Scientist: The target is a rhodanese domain-containing protein from Thermodesulfobacteriota.

Target sequence: MLRIISSFVGLLISVLPGHAEDDVNIIDIVQTDRLLQDGAVFIDNRLEQKFFLGHIKGAVNLPFFVENDPGNKMTRENLFKAIGDKETVVFYCTGNQRAYHALKQAKQWGVSAEMYWYKNGFEEWKMLKKKIVD

Starting binder sequence: QSKMEREFRRLSRKFLRHLKNSEFAQAGEVAREFRAFFASAYSDEELSPEERELLDEMLDLYDEYYDEFLDQLEAQQAEEAEEEQ

Backbone model:
């Protein structure tokens, strides 16, 4: 039986060190903008405060934390509901690793949609003056 | 230094100490304290533009701290998996 230390360790990400970007479809801003226009689901893994200040139009805010953290909204139920029957999902955060961790968790849950990581994230989107909503 | 700045620094030192010592349960507790701190601070209707800018910078630092926490947890789990081989 796996030793699960109650609320101490709730991280469900099971990836090897040094392969942070392995097995992930990384997209640039041009590809991201095209997927947005094509109706892909966008998941914003940033903190709620940042999302309210501005986000990509139509994005669903699922702040990612370790699984047993009450602030974690990136749950299996919430993600599957956000995706619904859509064929494509894009994960993004500010431009760090938060969305990568979320995407890998989604892979472990068996998401069937095509999953993409907009790696440069909201900082790039904002810097290049793409459309932002609040 | 303001009361807000002192509290953020207190939480930061505590969090980073726990990460340094690989005390991940305790780090998780401090991460929750950070979010309560931000929820309270951002709810202040009398927040000045300068205080708001400072909070935004603190939030960015907290994001970096939390990402480091996630990376260290991932590294620990990978090392444990390797030892079982």
């Amino acid at each position: 039986m796996l030793r699960i230390i109650s609320s101490f360790v709730g991280l469900l990400i099971s990836v090897l060190p040094g392969h942070a970007e392995d097995d992930v479809n990384i997209i640039d801003i041009v590809q991201t903008d095209r997927l947005l226009q094509d109706g892909a689901v966008f998941i914003d893994n940033r903190l709620e405060q940042k999302f309210f200040l501005g986000h990509i139009k139509g994005a669903v805010n699922l702040p990612f934390f370790v699984e047993n953290d009450p602030g974690n909204k990136m749950t299996r139920e919430n993600l599957f509901k956000a995706i619904g029957d859509k064929e494509t999902v894009v994960f993004y955060c500010t431009g760090n690793q938060r969305a990568y961790h979320a995407l890998k968790q989604a892979k472990q849950w068996g998401v069937s949609a095509e999953m993409y990581w907009y790696k440069n994230g909201f900082e790039e989107w904002k810097m290049l003056k793409k459309k932002i909503v609040d | 230094q303001s009361k807000m700045e002192r509290e953020f620094r207190r939480l930061s030192r505590k969090f980073l100490r726990h990460l340094k010592n690989s005390e991940f349960a305790q780090a998780g507790e401090v991460a929750r304290e950070f979010r309560a701190f931000f929820a309270s601070a951002y709810s202040d209707e009398e927040l000045s533009p300068e205080e708001r800018e400072l909070l935004d910078e603190m939030l960015d630092l907290y994001d970096e701290y939390y990402d480091e926490f996630l990376d260290q947890l991932e590294a620990q789990q990978a090392e444990e998996a390797e030892e079982e081989q």

All structures and outcomes here are computed, and none is measured.

The binder's E74 forms a salt bridge with target K104. Is E74D predicted to be deleterious to binding?

Colleague: No, it is predicted to be neutral, so the baseline stays. The shorter aspartate hydrogen-bonds to target H101, while binder D71 loses that bond, perhaps an even trade.

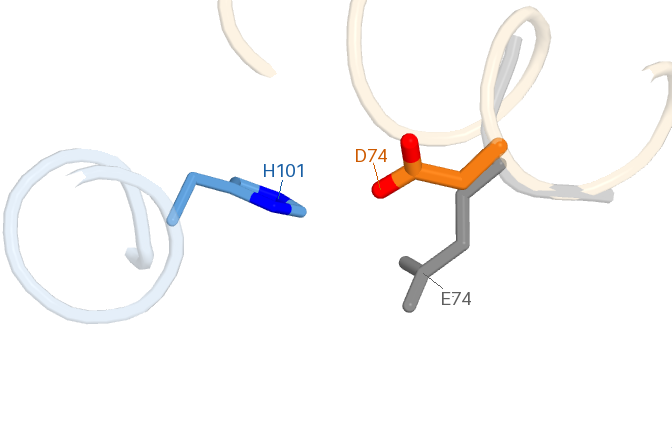
E74D near target H101, with the old side chain gray, the new one orange and target residues blue. Here and below, any dashes link polar atoms that lie close in one sampled model; the discussion ignores those that don't recur across predictions.

Scientist: Binder G28, in helix 2, has no steady target contact. Does G28S hurt predicted binding?

Colleague: No, it helps, and becomes the baseline. Serine hydrogen-bonds to target E67, which binder R32, R35 and Y66 also engage as the pose shifts. The added hydroxyl may help settle that loop.

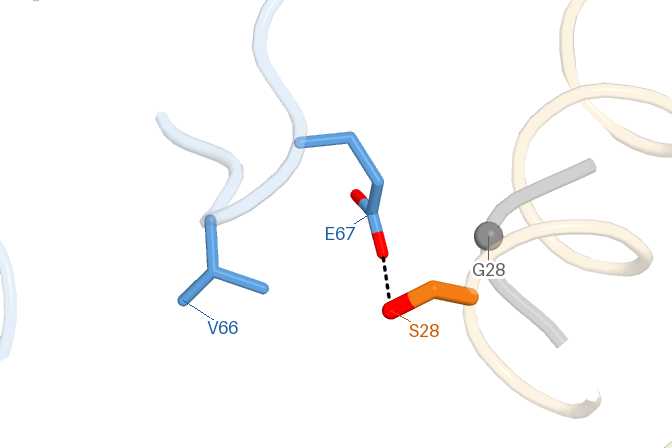
G28S beside target V66 and E67.

Scientist: Binder A31 grazes target E67, and E74 contacts target H101 and K104. Could A31L with E74P weaken the interaction?

Colleague: Yes, it likely weakens it greatly. Neither new residue holds a contact, and the grip on target E67 loosens. Proline may disrupt helix 3, though leucine could share the blame.

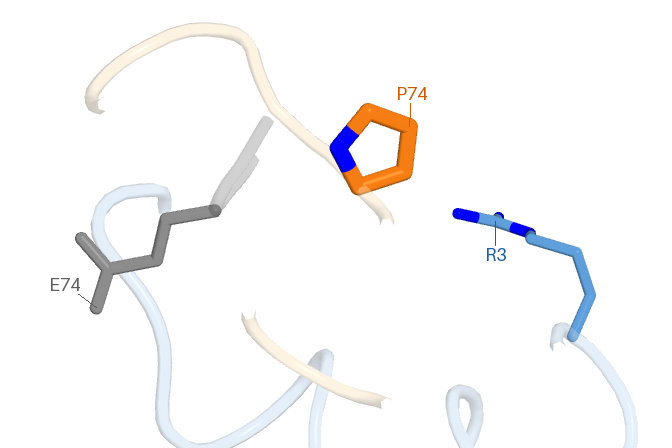
E74P with target R3, the old binder overlaid on the new pose.

Scientist: Binder D60 pairs with target K50, D63 with K50 and R98, and D67 with R98 and N96. How does a design with D60Y, D63Y and D67Q fare against the baseline?

Colleague: Far worse in the predictions, with no reliable placement on the target. Removing these acids from a positively charged patch probably costs its charge pairing, and the tyrosines may crowd it.

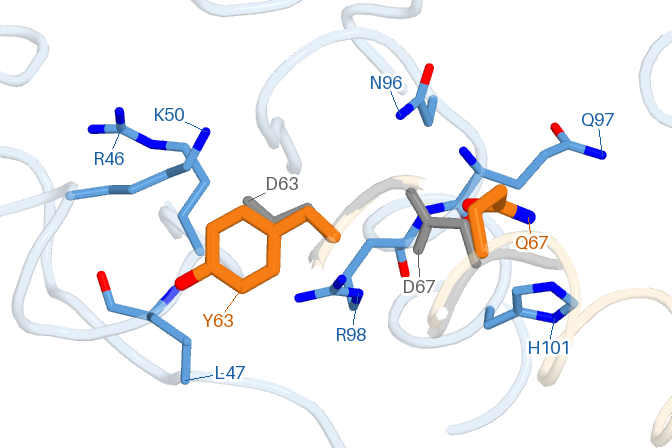
D63Y and D67Q overlaid on the earlier pose, near target L47, K50, N96 and R98.

Scientist: Binder Y42 rests against target Q49, while the binder's loop residue E46 has no steady partner. Is Y42F with E46S deleterious?

Colleague: No, it is predicted to be advantageous, and both edits carry forward. F42 also reaches target L53, and binder D56 gains salt bridges to target K50 and K126. S46 stays unengaged. A ring without a hydroxyl may suit the leucine better, but neither edit is isolated.

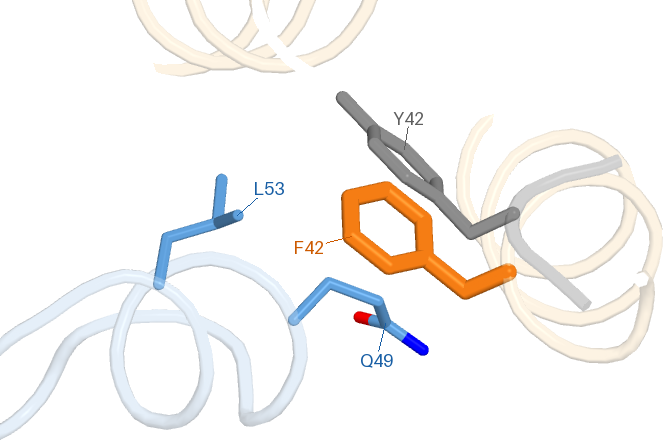
Y42F beside target Q49 and L53.

Scientist: Binder R35 touches target L47 and F65 and pairs with E67 and D69. Binder A39 brushes target Q49, and L73 lies against target V66. Do R35I, A39D and L73I hurt predicted binding?

Colleague: Yes, badly. D39 hydrogen-bonds to target Q49, but I35 keeps only F65, and I73 scarcely reaches V66. Lost polar contacts and thinner packing may both matter.

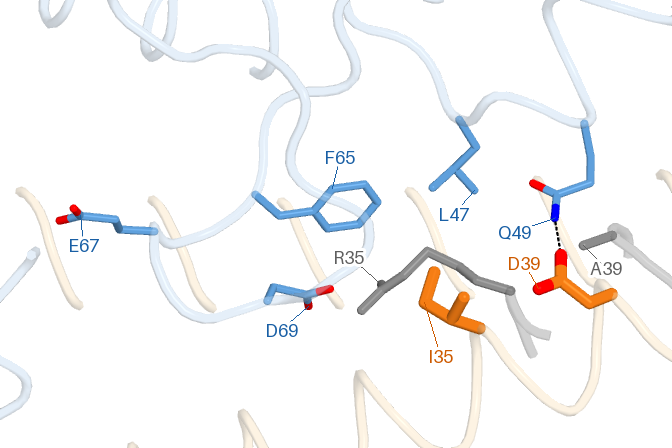
R35I and A39D near target L47, Q49, F65, E67 and D69.

Scientist: Binder M59 would replace a helix 3 leucine touching target Q49 and K50. Could that edit, L59M, weaken the interaction?

Colleague: Unlikely; it should strengthen it, and it joins the baseline. Methionine also reaches target L47, while binder F38 gains contact with L47 and F42 with target F52. The longer, flexible chain plausibly lets this hydrophobic patch fit more closely.

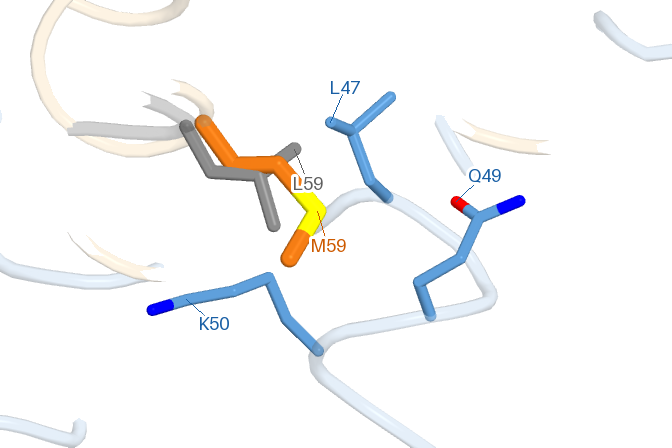
L59M with target L47, Q49 and K50, the old binder overlaid on the new pose.

Scientist: Binder F42 touches target Q49, F52 and L53. Binder Y66 contacts target F65, V66, E67 and R98, and F69 sits on V66. How does a design with F42H, Y66N and F69R compare?

Colleague: It is predicted to fare far worse. H42 hardly reaches target F52 and L53. N66 hydrogen-bonds to the target backbone and R69 pairs with target E67, but these bonds probably cannot replace the lost aromatic packing.

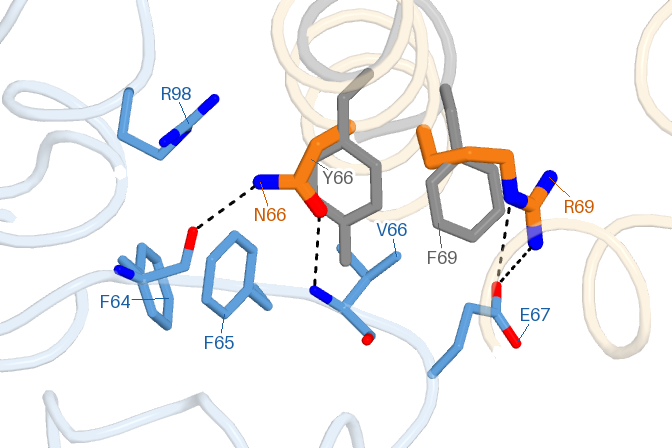
Y66N and F69R near target F64, F65, V66, E67 and R98.

Scientist: Binder D56 pairs with target K50, while D67 contacts target Q97 and pairs with R98. Is D56N with D67A deleterious?

Colleague: No, it is computed to be neutral, and the baseline stays. N56 hydrogen-bonds to target K50, and A67 touches target N96. Both charges seem dispensable, perhaps because binder D60 and D63 remain.

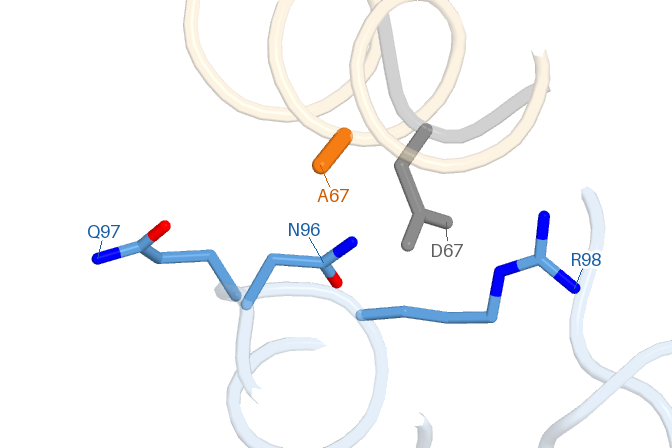
D67A beside target N96, Q97 and R98.

Scientist: Binder D60 pairs with target K50 and D63 with R98, while L70 nestles against target F64, V66 and H101. Do D60M, D63Y and L70D hurt predicted binding?

Colleague: Yes, severely, leaving no dependable pose. Acids vanish from the basic patch and a charge enters a largely hydrophobic site. Either could be responsible.

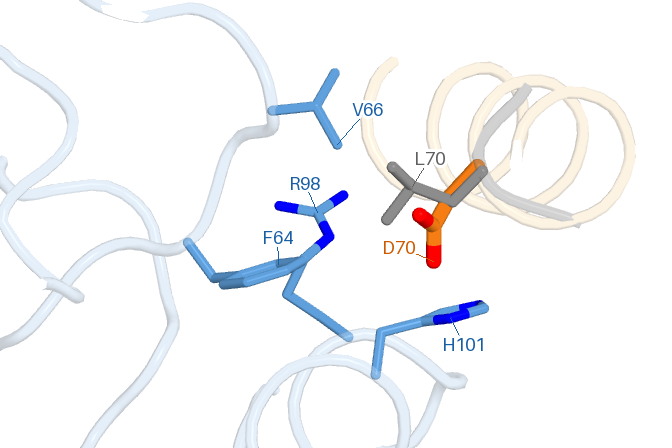
L70D overlaid on the earlier pose, near target F64, V66, R98 and H101.

Scientist: Binder D67 contacts target Q97 and R98, and its neighbor E68 has no steady target contact. Could D67T with E68M weaken the interaction?

Colleague: Unlikely; it should stay similar, so neither is kept. T67 hydrogen-bonds to target N96 and touches Q97, while M68 finds no partner. Again, position 67 seems to manage without charge.

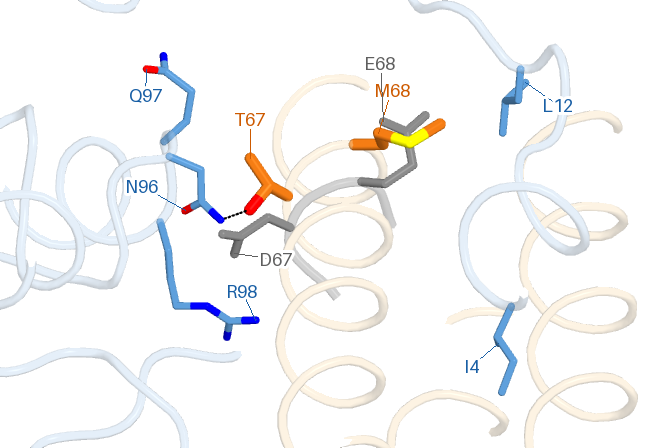
D67T and E68M with target I4, L12, N96, Q97 and R98.

Scientist: Binder L19, in helix 1, makes no lasting target contact, and R32 leans on target E67. How does L19F with R32H fare?

Colleague: About equally in the predictions, and the baseline stands. F19 remains unengaged, and H32 lies against target P70. Binder S28 and R35 lose their bonds to target E67, suggesting this loop can be held in different ways.

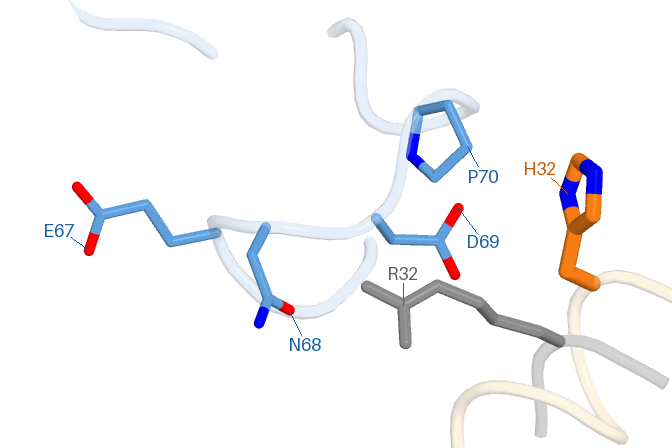
R32H near target E67, N68, D69 and P70.

Scientist: Binder E82, near the end of helix 3, has no steady target contact. Is E82A deleterious?

Colleague: No, it is predicted to be neutral and is not kept. Alanine makes no contact either, as expected so far from the interface.

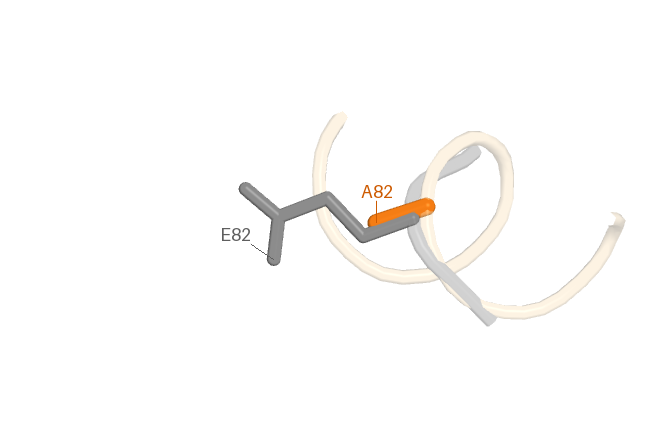
E82A, with no target residue close enough to draw.

Scientist: Binder F69 touches target V66, L70 touches target F64, V66 and H101, and E74 pairs with target K104. Do F69Y, L70A and E74D hurt predicted binding?

Colleague: Yes, greatly. Y69 keeps target V66, and D74 bonds to H101 and K104, but A70 loses F64 and V66. Since E74D alone is neutral on the starting design, the missing leucine is the likeliest cause, though the tyrosine may contribute.

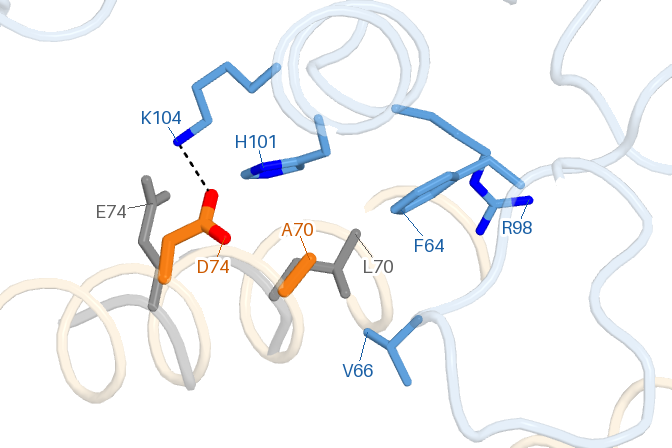
L70A and E74D near target F64, V66, R98, H101 and K104.

Scientist: Binder R32 touches target E67, M59 touches target L47, Q49 and K50, and D63 pairs with target R98. Could R32Q, M59S and D63E weaken the interaction?

Colleague: Unlikely; it should stay similar, leaving the baseline unchanged. Q32 keeps target E67, and S59 hydrogen-bonds to K50. E63 retains the salt bridge and reaches target L47, perhaps offsetting the packing lost with methionine.

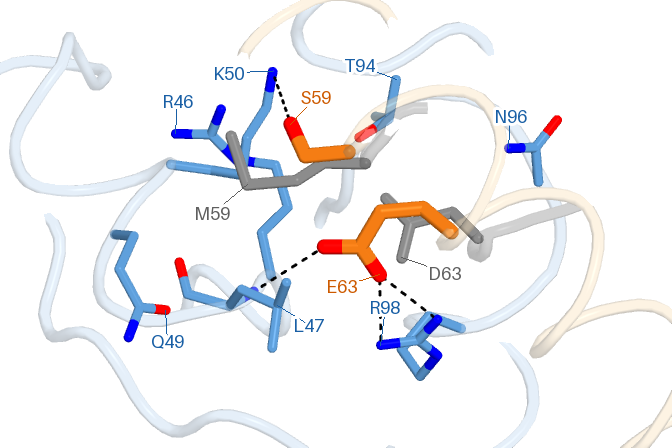
D63E and M59S near target L47, Q49, K50 and R98.

Scientist: Binder R32 touches target E67, R35 contacts target L47, F65, E67 and D69, and Y62 rests on L47. How does a design with R32Q, R35Q and Y62F compare?

Colleague: It is predicted to fare better and becomes the baseline. Q32 lies against target D69 and P70, Q35 keeps F65 and hydrogen-bonds to D69, and F62 spans L47 and F65. Binder S28 lets go of target E67. Better ring packing may help, with glutamine preserving a polar contact, but the credit cannot be divided.

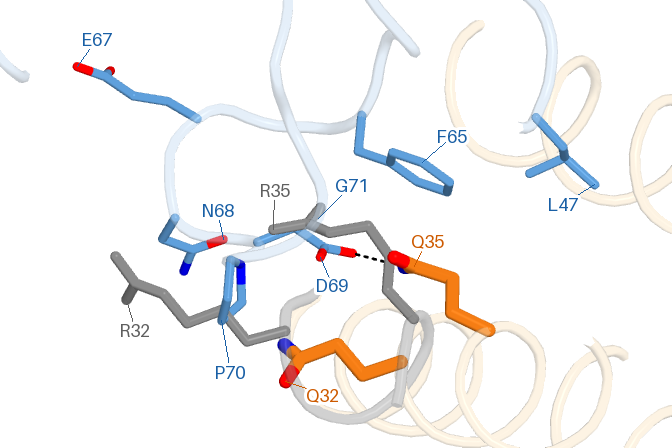
R35Q and R32Q near target L47, F65, E67, D69 and P70.

Scientist: Binder D63 forms a salt bridge with target R98. Is D63L deleterious?

Colleague: Yes, it is predicted to be highly deleterious. Leucine packs against target L47 and R98 but cannot pair with the arginine's charge. Together with the tolerated glutamate and the poor tyrosine designs, this suggests position 63 needs an acid.

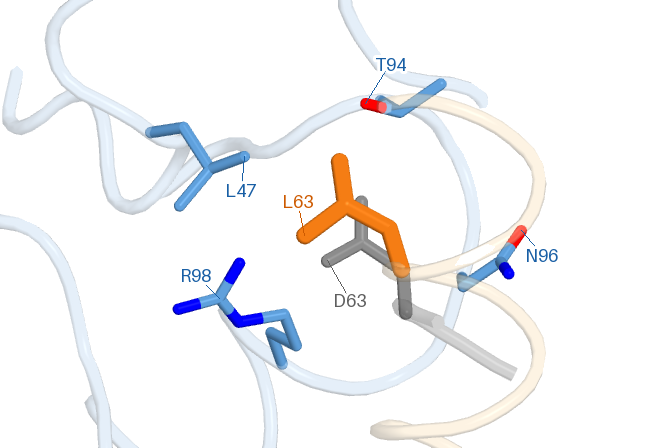
D63L near target L47, T94, N96 and R98.

Scientist: Which design is best overall?

Colleague: The one carrying G28S, R32Q, R35Q, Y42F, E46S, L59M and Y62F. Its predicted binding is far better than the start's, and its interface is modelled confidently.

Final sequence: QSKMEREFRRLSRKFLRHLKNSEFAQASEVAQEFQAFFASAFSDESLSPEERELLDEMMDLFDEYYDEFLDQLEAQQAEEAEEEQ

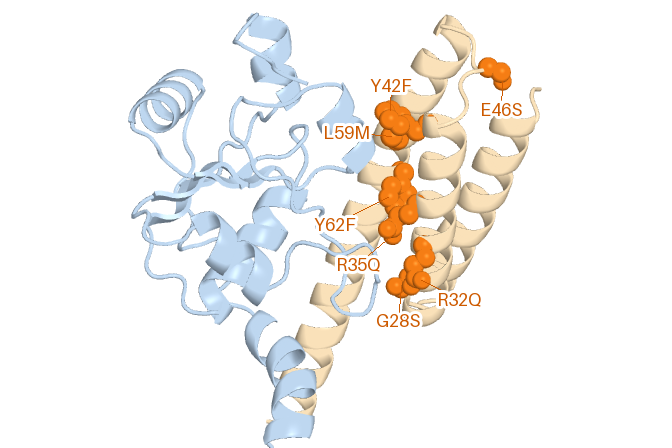
The final complex, with the target pale blue, the binder pale orange and side chains that differ from the start as orange spheres.

Scientist: What does this target want from a binder?

Colleague: The predictions favor acids facing its basic patch, most clearly at binder position 63 opposite target R98. Binder D60 opposite target K50 may matter too, though it never changes alone. Positions 56 and 67 tolerate uncharged residues.

They also favor hydrophobic packing around those charges: binder F42 on target F52 and L53, M59 and F62 on L47, Y66 on F65, F69 on V66, and L70 on F64. Near the target's acidic loop, glutamines serve at binder positions 32 and 35, while position 74 accepts either acid.

They argue against losing the acid at 63, shrinking or charging L70, making the aromatic contacts polar all at once, and putting proline in helix 3, although only the first rests on an isolated edit.